# Side-chain replacements in a minibinder against an Imperialibacter DUF4174 protein

The binder covers a surface of two characters on its target, a DUF4174 domain-containing protein from Imperialibacter. One part is a hydrophobic helix near the N-terminus, rich in alanine, leucine and isoleucine. Beside it lies a more polar patch, where a loop, a strand and a later helix present charged side chains, exposed backbone and methionines.

Target sequence: MGYIAFALMLAIGLGGEKSGDPLEQFAWKNRVILVFHSEKNAAVAAQQLAVLKKDGKEFDDRDLVSGTIADGSKGSIGGKLINTRDAAVLQQRFNPANEDFLVVLIGKDGGVKLKEHTSVSQAAIFDLIDSMPMRRSEMKKNQ

Starting binder, 81 residues: SDEFVDEMEELLPKVGEFIQTVEHEGKNSPEVLRAKVTLSVMRDAMDELDKYGSEKAKRVKKELKSYYDELAKYYGKALNN

The two are predicted to dock like this:
């Protein structure tokens, strides 16, 4: 890899892995959608995920992984429980205001692509993802 | 061998993803601080692509320039807010 290509990779954030990043395993592989919620909104959060996952093939085709963070202290991502430390890190990073309900879509670059305080439709999420440069490139390679 | 052109073509969608993140996260994003460095490297990449005569190099440069113009426009707004 030449100097210029390497420098560009570093500038856009492809260099270096952050120690203690709970989303590390998903970087440049998956898009992550997280629902942050208070305990009283657990049913609303569960319904939000059910709506988003209703078409499992289309969900998986976009490399989506979903999860919840309850009260910034517990949660799961991709069906796997996460520890309290990781829940707190994610809460501080994406929901520092401690909102009672927050939907966050995180791109393959680790950046926030959507942050909504109310429920979002599957169509809105899929349409947004399909507009992303990496998604467009993925669809071309699969065609 | 057009290895550089191929490397740049592979990076294009990731550059686009970075720009989209900068635009979404706004004024307090750490990525805004990196925008100046990114613009400088993108300009060097376009200058290097000019040394290639292939149609692929021309297409890659055109797309890279579109991203450059988009990031430069946003970077100017972020500095003035």
């Amino acid at each position: 890899m030449g100097y210029i290509a390497f420098a560009l990779m570093l500038a856009i954030g492809l260099g270096g892995e952050k120690s203690g990043d709970p989303l590390e395993q998903f970087a440049w592989k998956n898009r992550v959608i997280l629902v942050f919620h208070s305990e009283k909104n657990a049913a609303v959060a569960a319904q939000q995920l059910a709506v988003l996952k209703k078409d499992g093939k289309e969900f998986d085709d976009r490399d989506l992984v979903s999860g919840t963070i309850a009260d910034g202290s517990k949660g799961s991502i991709g069906g796997k429980l996460i520890n309290t430390r990781d829940a707190a890190v994610l809460q501080q990073r994406f929901n520092p205001a401690n909102e009672d309900f927050l939907v966050v879509l995180i791109g393959k670059d680790g950046g926030v692509k959507l942050k909504e305080h109310t429920s979002v439709s599957q169509a809105a999420i899929f349409d947004l993802i399909d507009s992303m440069p990496m998604r467009r490139s993925e669809m071309k390679k699969n065609q | 061998s057009d290895e550089f052109v191929d490397e740049m073509e592979e990076l294009l969608p990731k550059v686009g993803e970075f720009i989209q993140t900068v635009e979404h996260e706004g004024k307090n994003s750490p990525e805004v601080l990196r925008a100046k460095v990114t613009l400088s490297v993108m300009r060097d990449a376009m200058d290097e692509l000019d040394k290639y005569g292939s149609e692929k190099a021309k297409r890659v440069k055109k797309e890279l320039k579109s991203y450059y113009d988009e990031l430069a426009k946003y970077y100017g707004k972020a500095l003035n807010n």

The binder's first helix runs across both parts of this surface, while its second helix adds contacts along the target's hydrophobic helix. Nothing here is measured: the structures are predicted, and each outcome comes from comparing computed interfaces. Each variant is made from, and judged against, the best design so far, called the parent.

1. The first variant has lysine in place of Arg34, on the binder's second helix, where the arginine hydrogen-bonds to the backbone of target Ala11. The replacement is computed to be neutral, and the starting design remains the parent. Lysine only grazes target Ala11 and Gly13, and a salt bridge from binder Glu10 to target Lys141 disappears elsewhere. Neither polar contact seems to count for much in this setting.

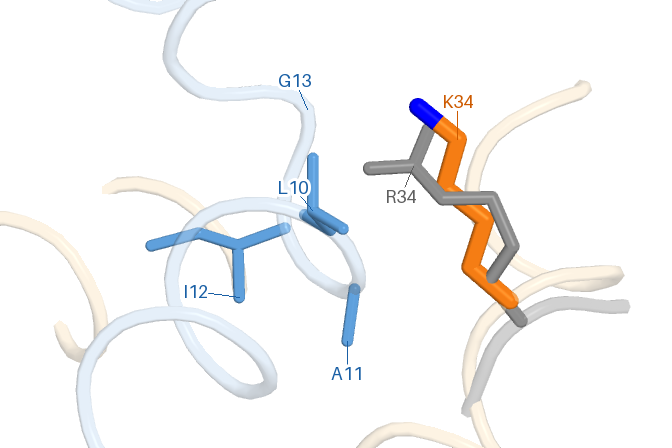
Lysine (orange) in place of binder Arg34 (gray), with target Leu10, Ala11, Ile12 and Gly13 in blue. These views use one predicted model apiece and draw its polar contacts as dashes; some don't hold up in repeat predictions, and the text doesn't count them.

2. Glutamate goes in place of Val37, a second-helix residue that only just reaches target Ala11. This is computed to be favorable, and the variant becomes the parent. Glu37 rests against Ala11 more fully than the valine does. Since it finds no charged partner on the target, the gain may come from the reach of the longer side chain, though this small change in contact is a thin explanation.

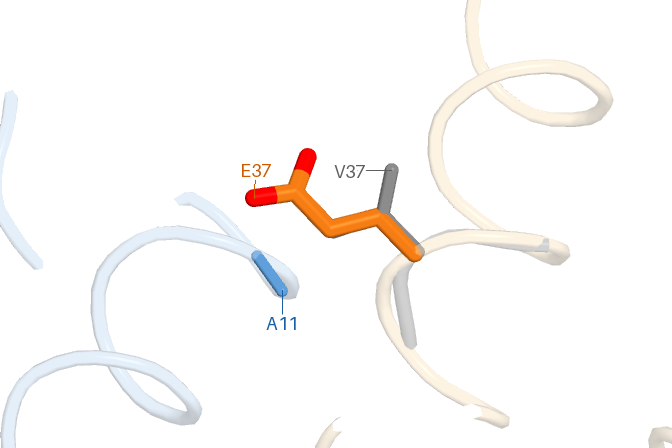
Glutamate in place of binder Val37, with target Ala11.

3. On the first helix, tyrosine stands in place of Thr21, which hydrogen-bonds to target Asp109 and Lys113 and lies against Gly111. The change is computed to be strongly unfavorable, so the threonine stays. The variant cannot be placed on the target with confidence, leaving no new contacts to read. Threonine holds its hydroxyl close to the helix, and a large ring probably neither fits against the target loop nor delivers its own hydroxyl to the same partners.

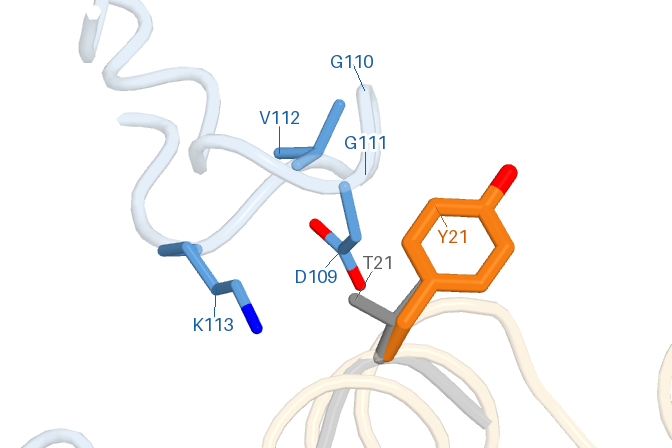
Tyrosine in place of binder Thr21, overlaid on the parent's pose, with target Asp109, Gly111 and Lys113.

4. This variant carries isoleucine in place of Glu25, a first-helix residue that hydrogen-bonds to the backbone of target Val112. It is computed to be unfavorable and is set aside. The prediction gives no reliable arrangement of the two chains. An isoleucine side chain cannot form hydrogen bonds, so loss of the link to the target backbone is a plausible cause.

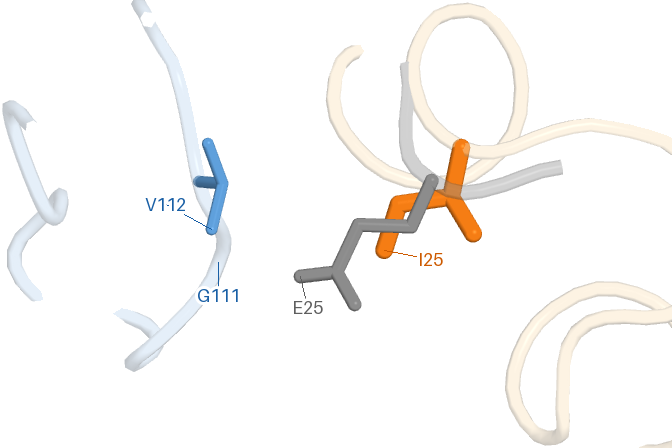
Isoleucine in place of binder Glu25, with target Gly111 and Val112.

5. Leucine is tried in place of Lys14, which sits midway along the first helix against target Leu14, Trp28 and Met134. The computed effect is negligible, and the parent keeps its lysine. Leucine touches the same hydrophobic residues. This suggests that lysine serves here mainly through the hydrocarbon part of its side chain, with its positive charge adding little.

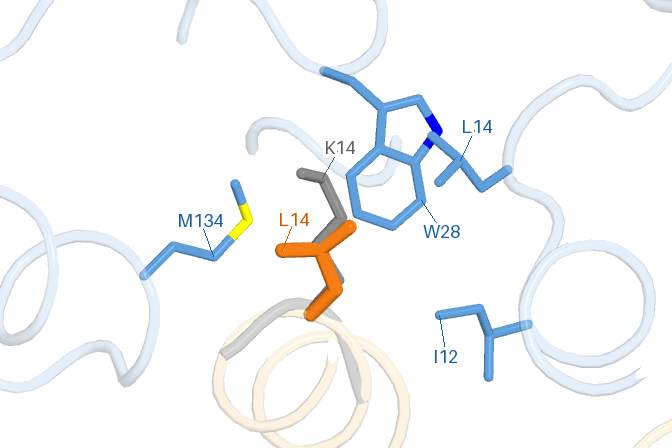
Leucine in place of binder Lys14, with target Ile12, Leu14, Trp28 and Met134.

6. One helical turn along, isoleucine goes in place of Phe18, whose ring lies against target Ile12. Computed to be favorable, the replacement is carried forward. Ile18 keeps the Ile12 contact and also meets target Trp28 and Asp109. Although smaller, the branched side chain appears to fit better where the hydrophobic helix meets the neighboring loops, so shape may matter more here than sheer hydrophobic area.

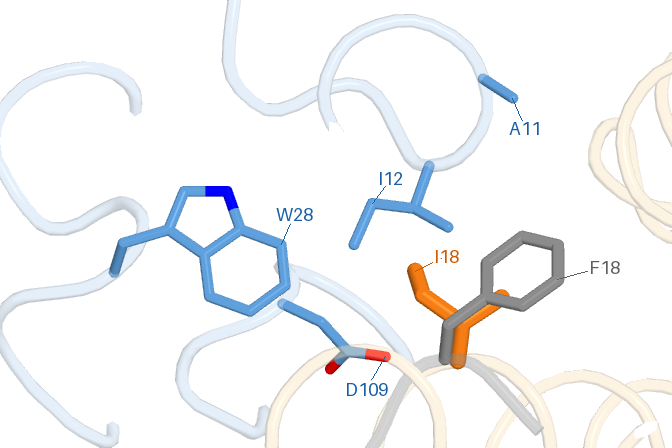
Isoleucine in place of binder Phe18, with target Ala11, Ile12, Trp28 and Asp109.

7. Arginine in place of Glu31 reverses the charge of a second-helix residue that has no consistent contact with the target. The variant is computed to be favorable and takes over as parent. Arg31 hydrogen-bonds to the backbone of target Ile12 and Asp109. Its long side chain can donate hydrogen bonds to carbonyl groups, as glutamate cannot, and probably helps by bridging the two parts of the site. Removing a negative charge near Asp109 may also contribute.

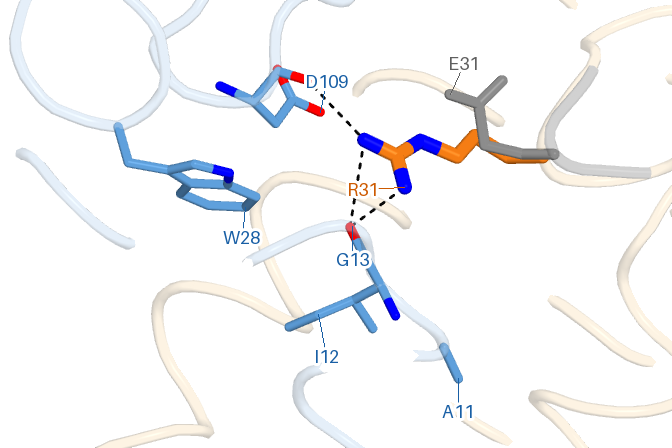
Arginine in place of binder Glu31, with target Ala11, Ile12, Gly13, Trp28 and Asp109.

8. Here tryptophan stands in place of Lys14, the binder residue lying against target Leu14, Trp28 and Met134. The result is computed to be strongly unfavorable, and the parent is unchanged. Tryptophan touches the same residues, but nearby binder Glu17 trades its hydrogen bond to the backbone of target Met134 for one to the backbone of Lys108. Since leucine is tolerated, the lost charge is an unlikely cause. More probably the bulky ring disturbs the fit around Met134.

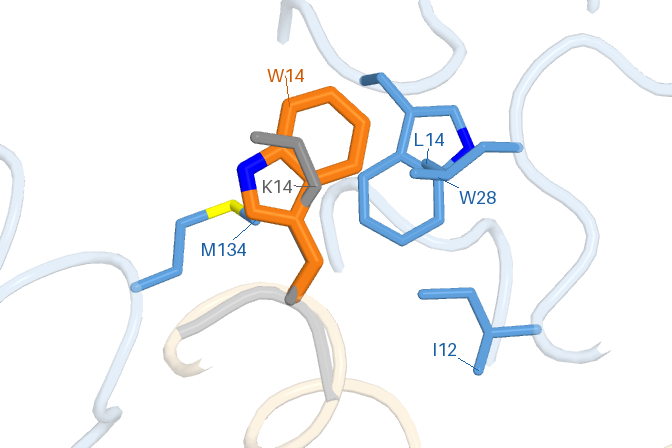
Tryptophan in place of binder Lys14, with target Ile12, Leu14, Trp28 and Met134.

9. With valine in place of Lys14, a short, branched side chain faces the lysine's partners, target Leu14, Trp28 and Met134. This is computed to be unfavorable, and lysine is retained. Valine reaches only Trp28. Elsewhere, binder Leu11 loses target Leu8, binder Ile18 loses Trp28, and binder Arg31 gives up its bond to the Ile12 backbone while gaining a salt bridge with Asp109. Taken together, the variants at position 14 suggest a need for more reach than valine and less bulk than tryptophan.

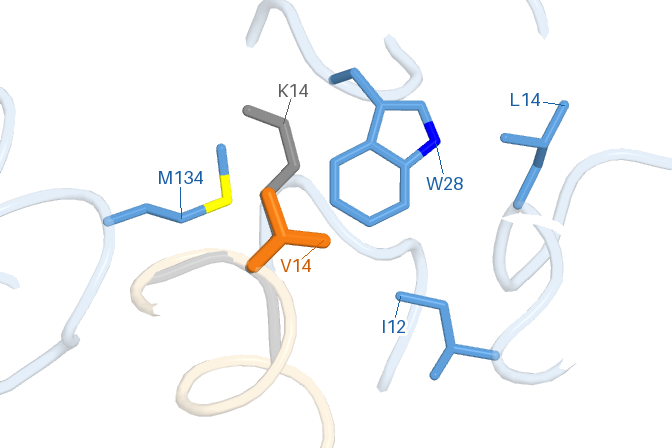
Valine in place of binder Lys14, with target Ile12, Leu14, Trp28 and Met134.

10. Near the start of the first helix, leucine goes in place of Phe4, which rests on target Ile4. The replacement is computed to be unfavorable and is dropped. Leucine merely brushes target Ile4 and Ala5. The contact of binder Leu11 with target Leu8 is also lost, as is the bond from binder Arg31 to the Ile12 backbone. The larger ring probably steadies this end of the binder on the hydrophobic helix, with effects that extend along the interface.

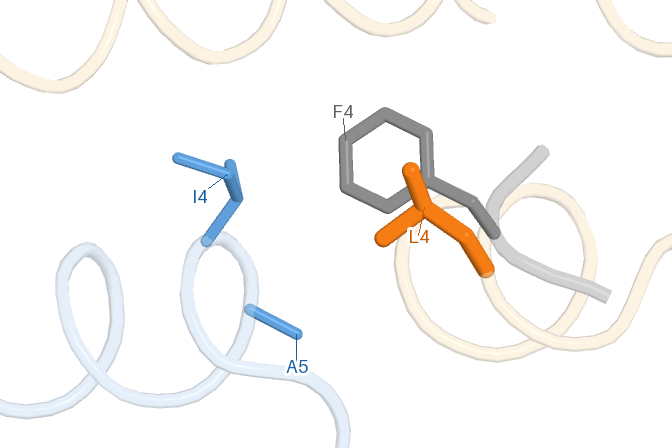
Leucine in place of binder Phe4, with target Ile4 and Ala5.

11. Toward the other end of that binder helix, lysine is put in place of His24, which lies along target Val112, Lys113 and Leu114. The variant is computed to be about level with the parent, which stays as it is. The new lysine contacts only Lys113. Histidine's broader coverage of the target strand apparently contributes little.

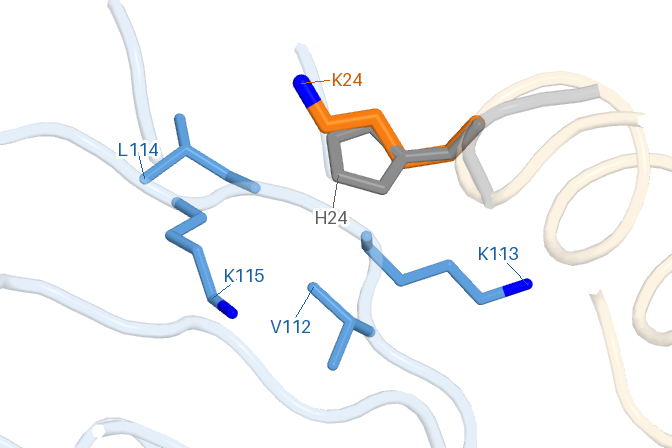
Lysine in place of binder His24, with target Val112, Lys113, Leu114 and Lys115.

12. This variant has isoleucine in place of Glu17, on the first helix. The glutamate forms a salt bridge and a backbone hydrogen bond with target Lys113, bonds to the backbone of Met134, and lies against both Met134 and the like-charged Asp109. The change is computed to be strongly unfavorable and is not kept. No dependable model of the complex emerges. A hydrocarbon side chain cannot reproduce the carboxylate's polar links, which likely outweigh any repulsion from Asp109.

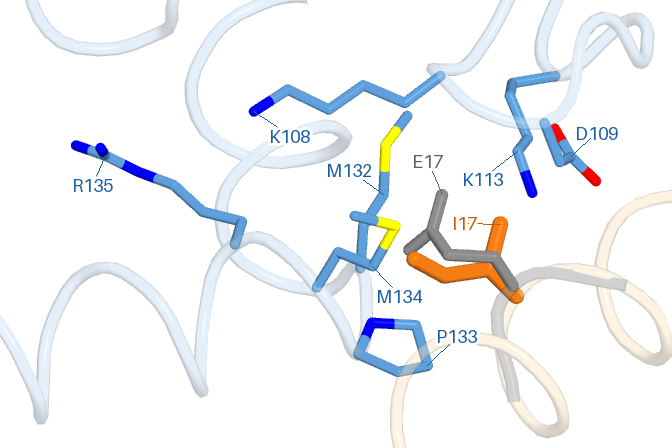
Isoleucine in place of binder Glu17, overlaid on the parent's pose, with target residues including Asp109, Lys113 and Met134.

13. Alanine in place of His24 removes the ring that lies along target Val112, Lys113 and Leu114. The effect is computed to be neutral, and histidine remains in the parent. Alanine still touches Lys113, and binder Glu25 now settles against Val112. Binder Arg31 gains a salt bridge with target Asp109 and loses its bond to the Ile12 backbone. With both a long side chain and a very short one accepted, position 24 appears permissive.

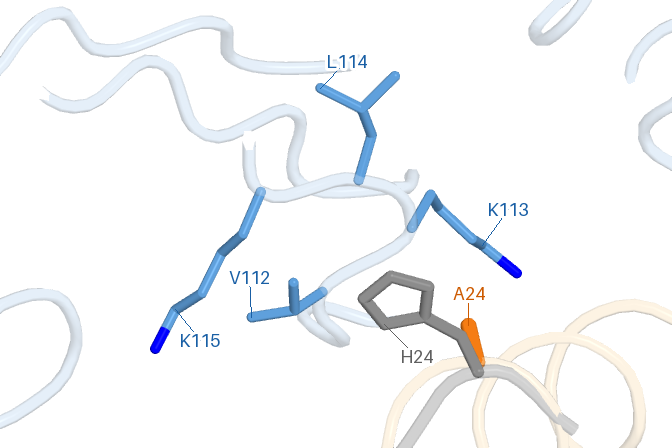
Alanine in place of binder His24, with target Val112, Lys113, Leu114 and Lys115.

14. Asparagine goes in place of Leu11, a first-helix residue nestled against target Ala5, Leu8 and Met9. The variant is computed to be unfavorable, so leucine stays. Asparagine retains only the Met9 contact. It is roughly similar to leucine in shape, but its polar amide is probably a poor match for a hydrophobic face that offers few hydrogen-bond partners.

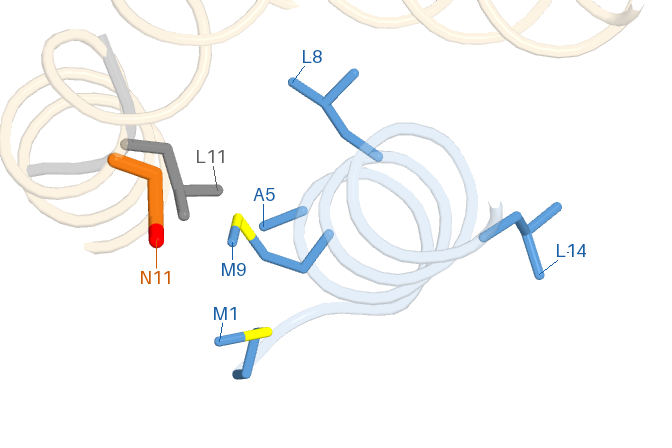
Asparagine in place of binder Leu11, with target residues including Ala5, Leu8 and Met9.

15. Valine is tried in place of Gln20, which reaches from the first helix to hydrogen-bond with target Ser131 and touch Met132. This replacement is computed to be favorable and joins the parent. Val20 gives up the hydrogen bond but lies against both Met132 and Pro133. A compact nonpolar side chain likely suits this methionine and proline surface better than a flexible amide, whose hydrogen bond must compete with water.

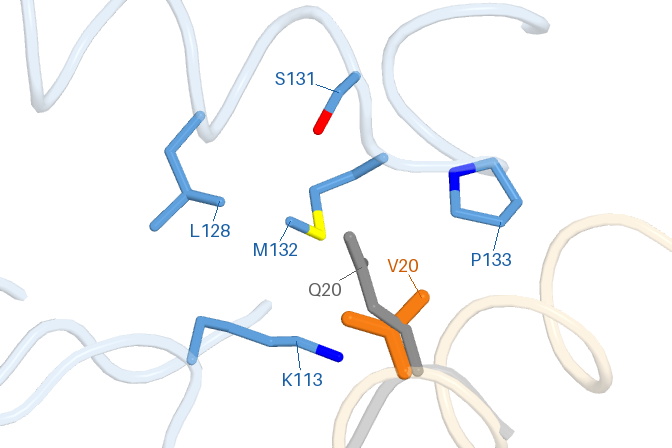
Valine in place of binder Gln20, with target residues including Ser131, Met132 and Pro133.

16. Arginine stands in place of Ile18, the binder residue contacting target Ile12, Trp28 and Asp109. Computed to be unfavorable, the variant is set aside. Arginine makes no lasting contact with the target, even with the acidic Asp109. Binder Glu7 loses target Ala5, binder Glu10 its salt bridge with Lys141, and binder His24 its contact with Leu114, while binder Tyr67 comes against target Pro133. These scattered changes suggest that the binder shifts because a long, charged side chain does not fit this largely hydrophobic spot.

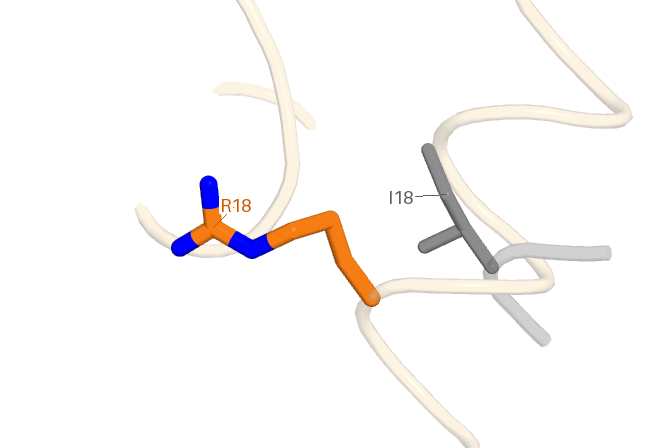
Arginine in place of binder Ile18, with the parent overlaid on the variant's pose and no target residue near enough to be drawn.

17. Phenylalanine goes in place of Leu11, which in the current parent touches target Leu8 and Met9. The replacement is computed to be strongly unfavorable, and leucine is kept. The ring meets target Ala5 and Met9 but no longer Leu8. Binder Met8 loses Ala5, binder Glu25 loses its bond to the Val112 backbone, and binder Arg31 gains a salt bridge with Asp109. Alongside the asparagine result, this suggests that position 11 needs both nonpolar character and a size close to leucine's.

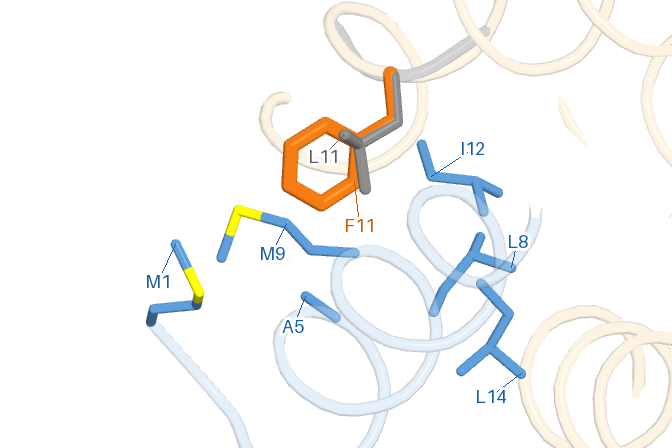
Phenylalanine in place of binder Leu11, with target residues including Ala5, Leu8, Met9 and Ile12.

The best design overall is variant 15, with isoleucine in place of Phe18, valine in place of Gln20, arginine in place of Glu31 and glutamate in place of Val37. Together these replacements are computed to be strongly favorable relative to the start, and the interface is predicted with confidence.

Final binder: SDEFVDEMEELLPKVGEIIVTVEHEGKNSPRVLRAKETLSVMRDAMDELDKYGSEKAKRVKKELKSYYDELAKYYGKALNN

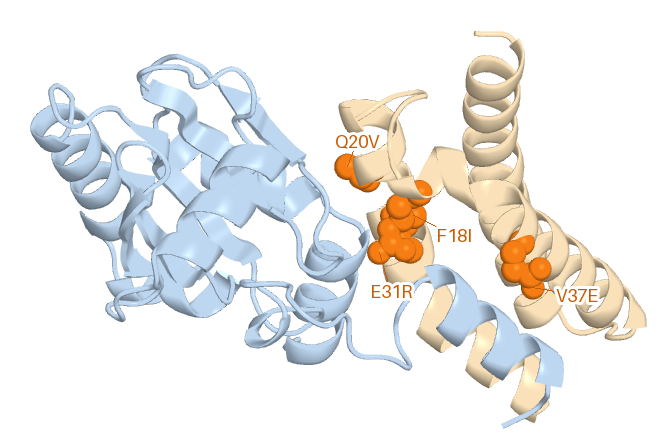
The whole final complex, with the target in pale blue, the binder in pale orange and the side chains that differ from the start as orange spheres.

Along the target's hydrophobic helix and neighboring Trp28, the predictions favor nonpolar contact from side chains of closely matched size. On the binder, this means phenylalanine over leucine at position 4, leucine at 11 and isoleucine at 18, with either lysine or leucine at 14. Extra bulk at 11 or 14 carries a large predicted cost. A short side chain at 14, a polar one at 11 and arginine at 18 are also disfavored.

On the polar patch, the predictions favor keeping binder Glu17 and Thr21 beside target Asp109 and Lys113, and binder Glu25 at the backbone of target Val112. The hydrophobic or aromatic replacements tried at these positions are ones to avoid, especially at 17 and 21. Binder position 20 differs, doing better with a small hydrophobic residue against target Met132 and Pro133.

On the binder's second helix, the predictions favor arginine at 31, where it reaches target backbone in both parts of the site, and glutamate at 37, for less clear reasons. There appears to be more freedom at position 34, which accepts lysine, and at first-helix position 24, which accepts lysine or alanine.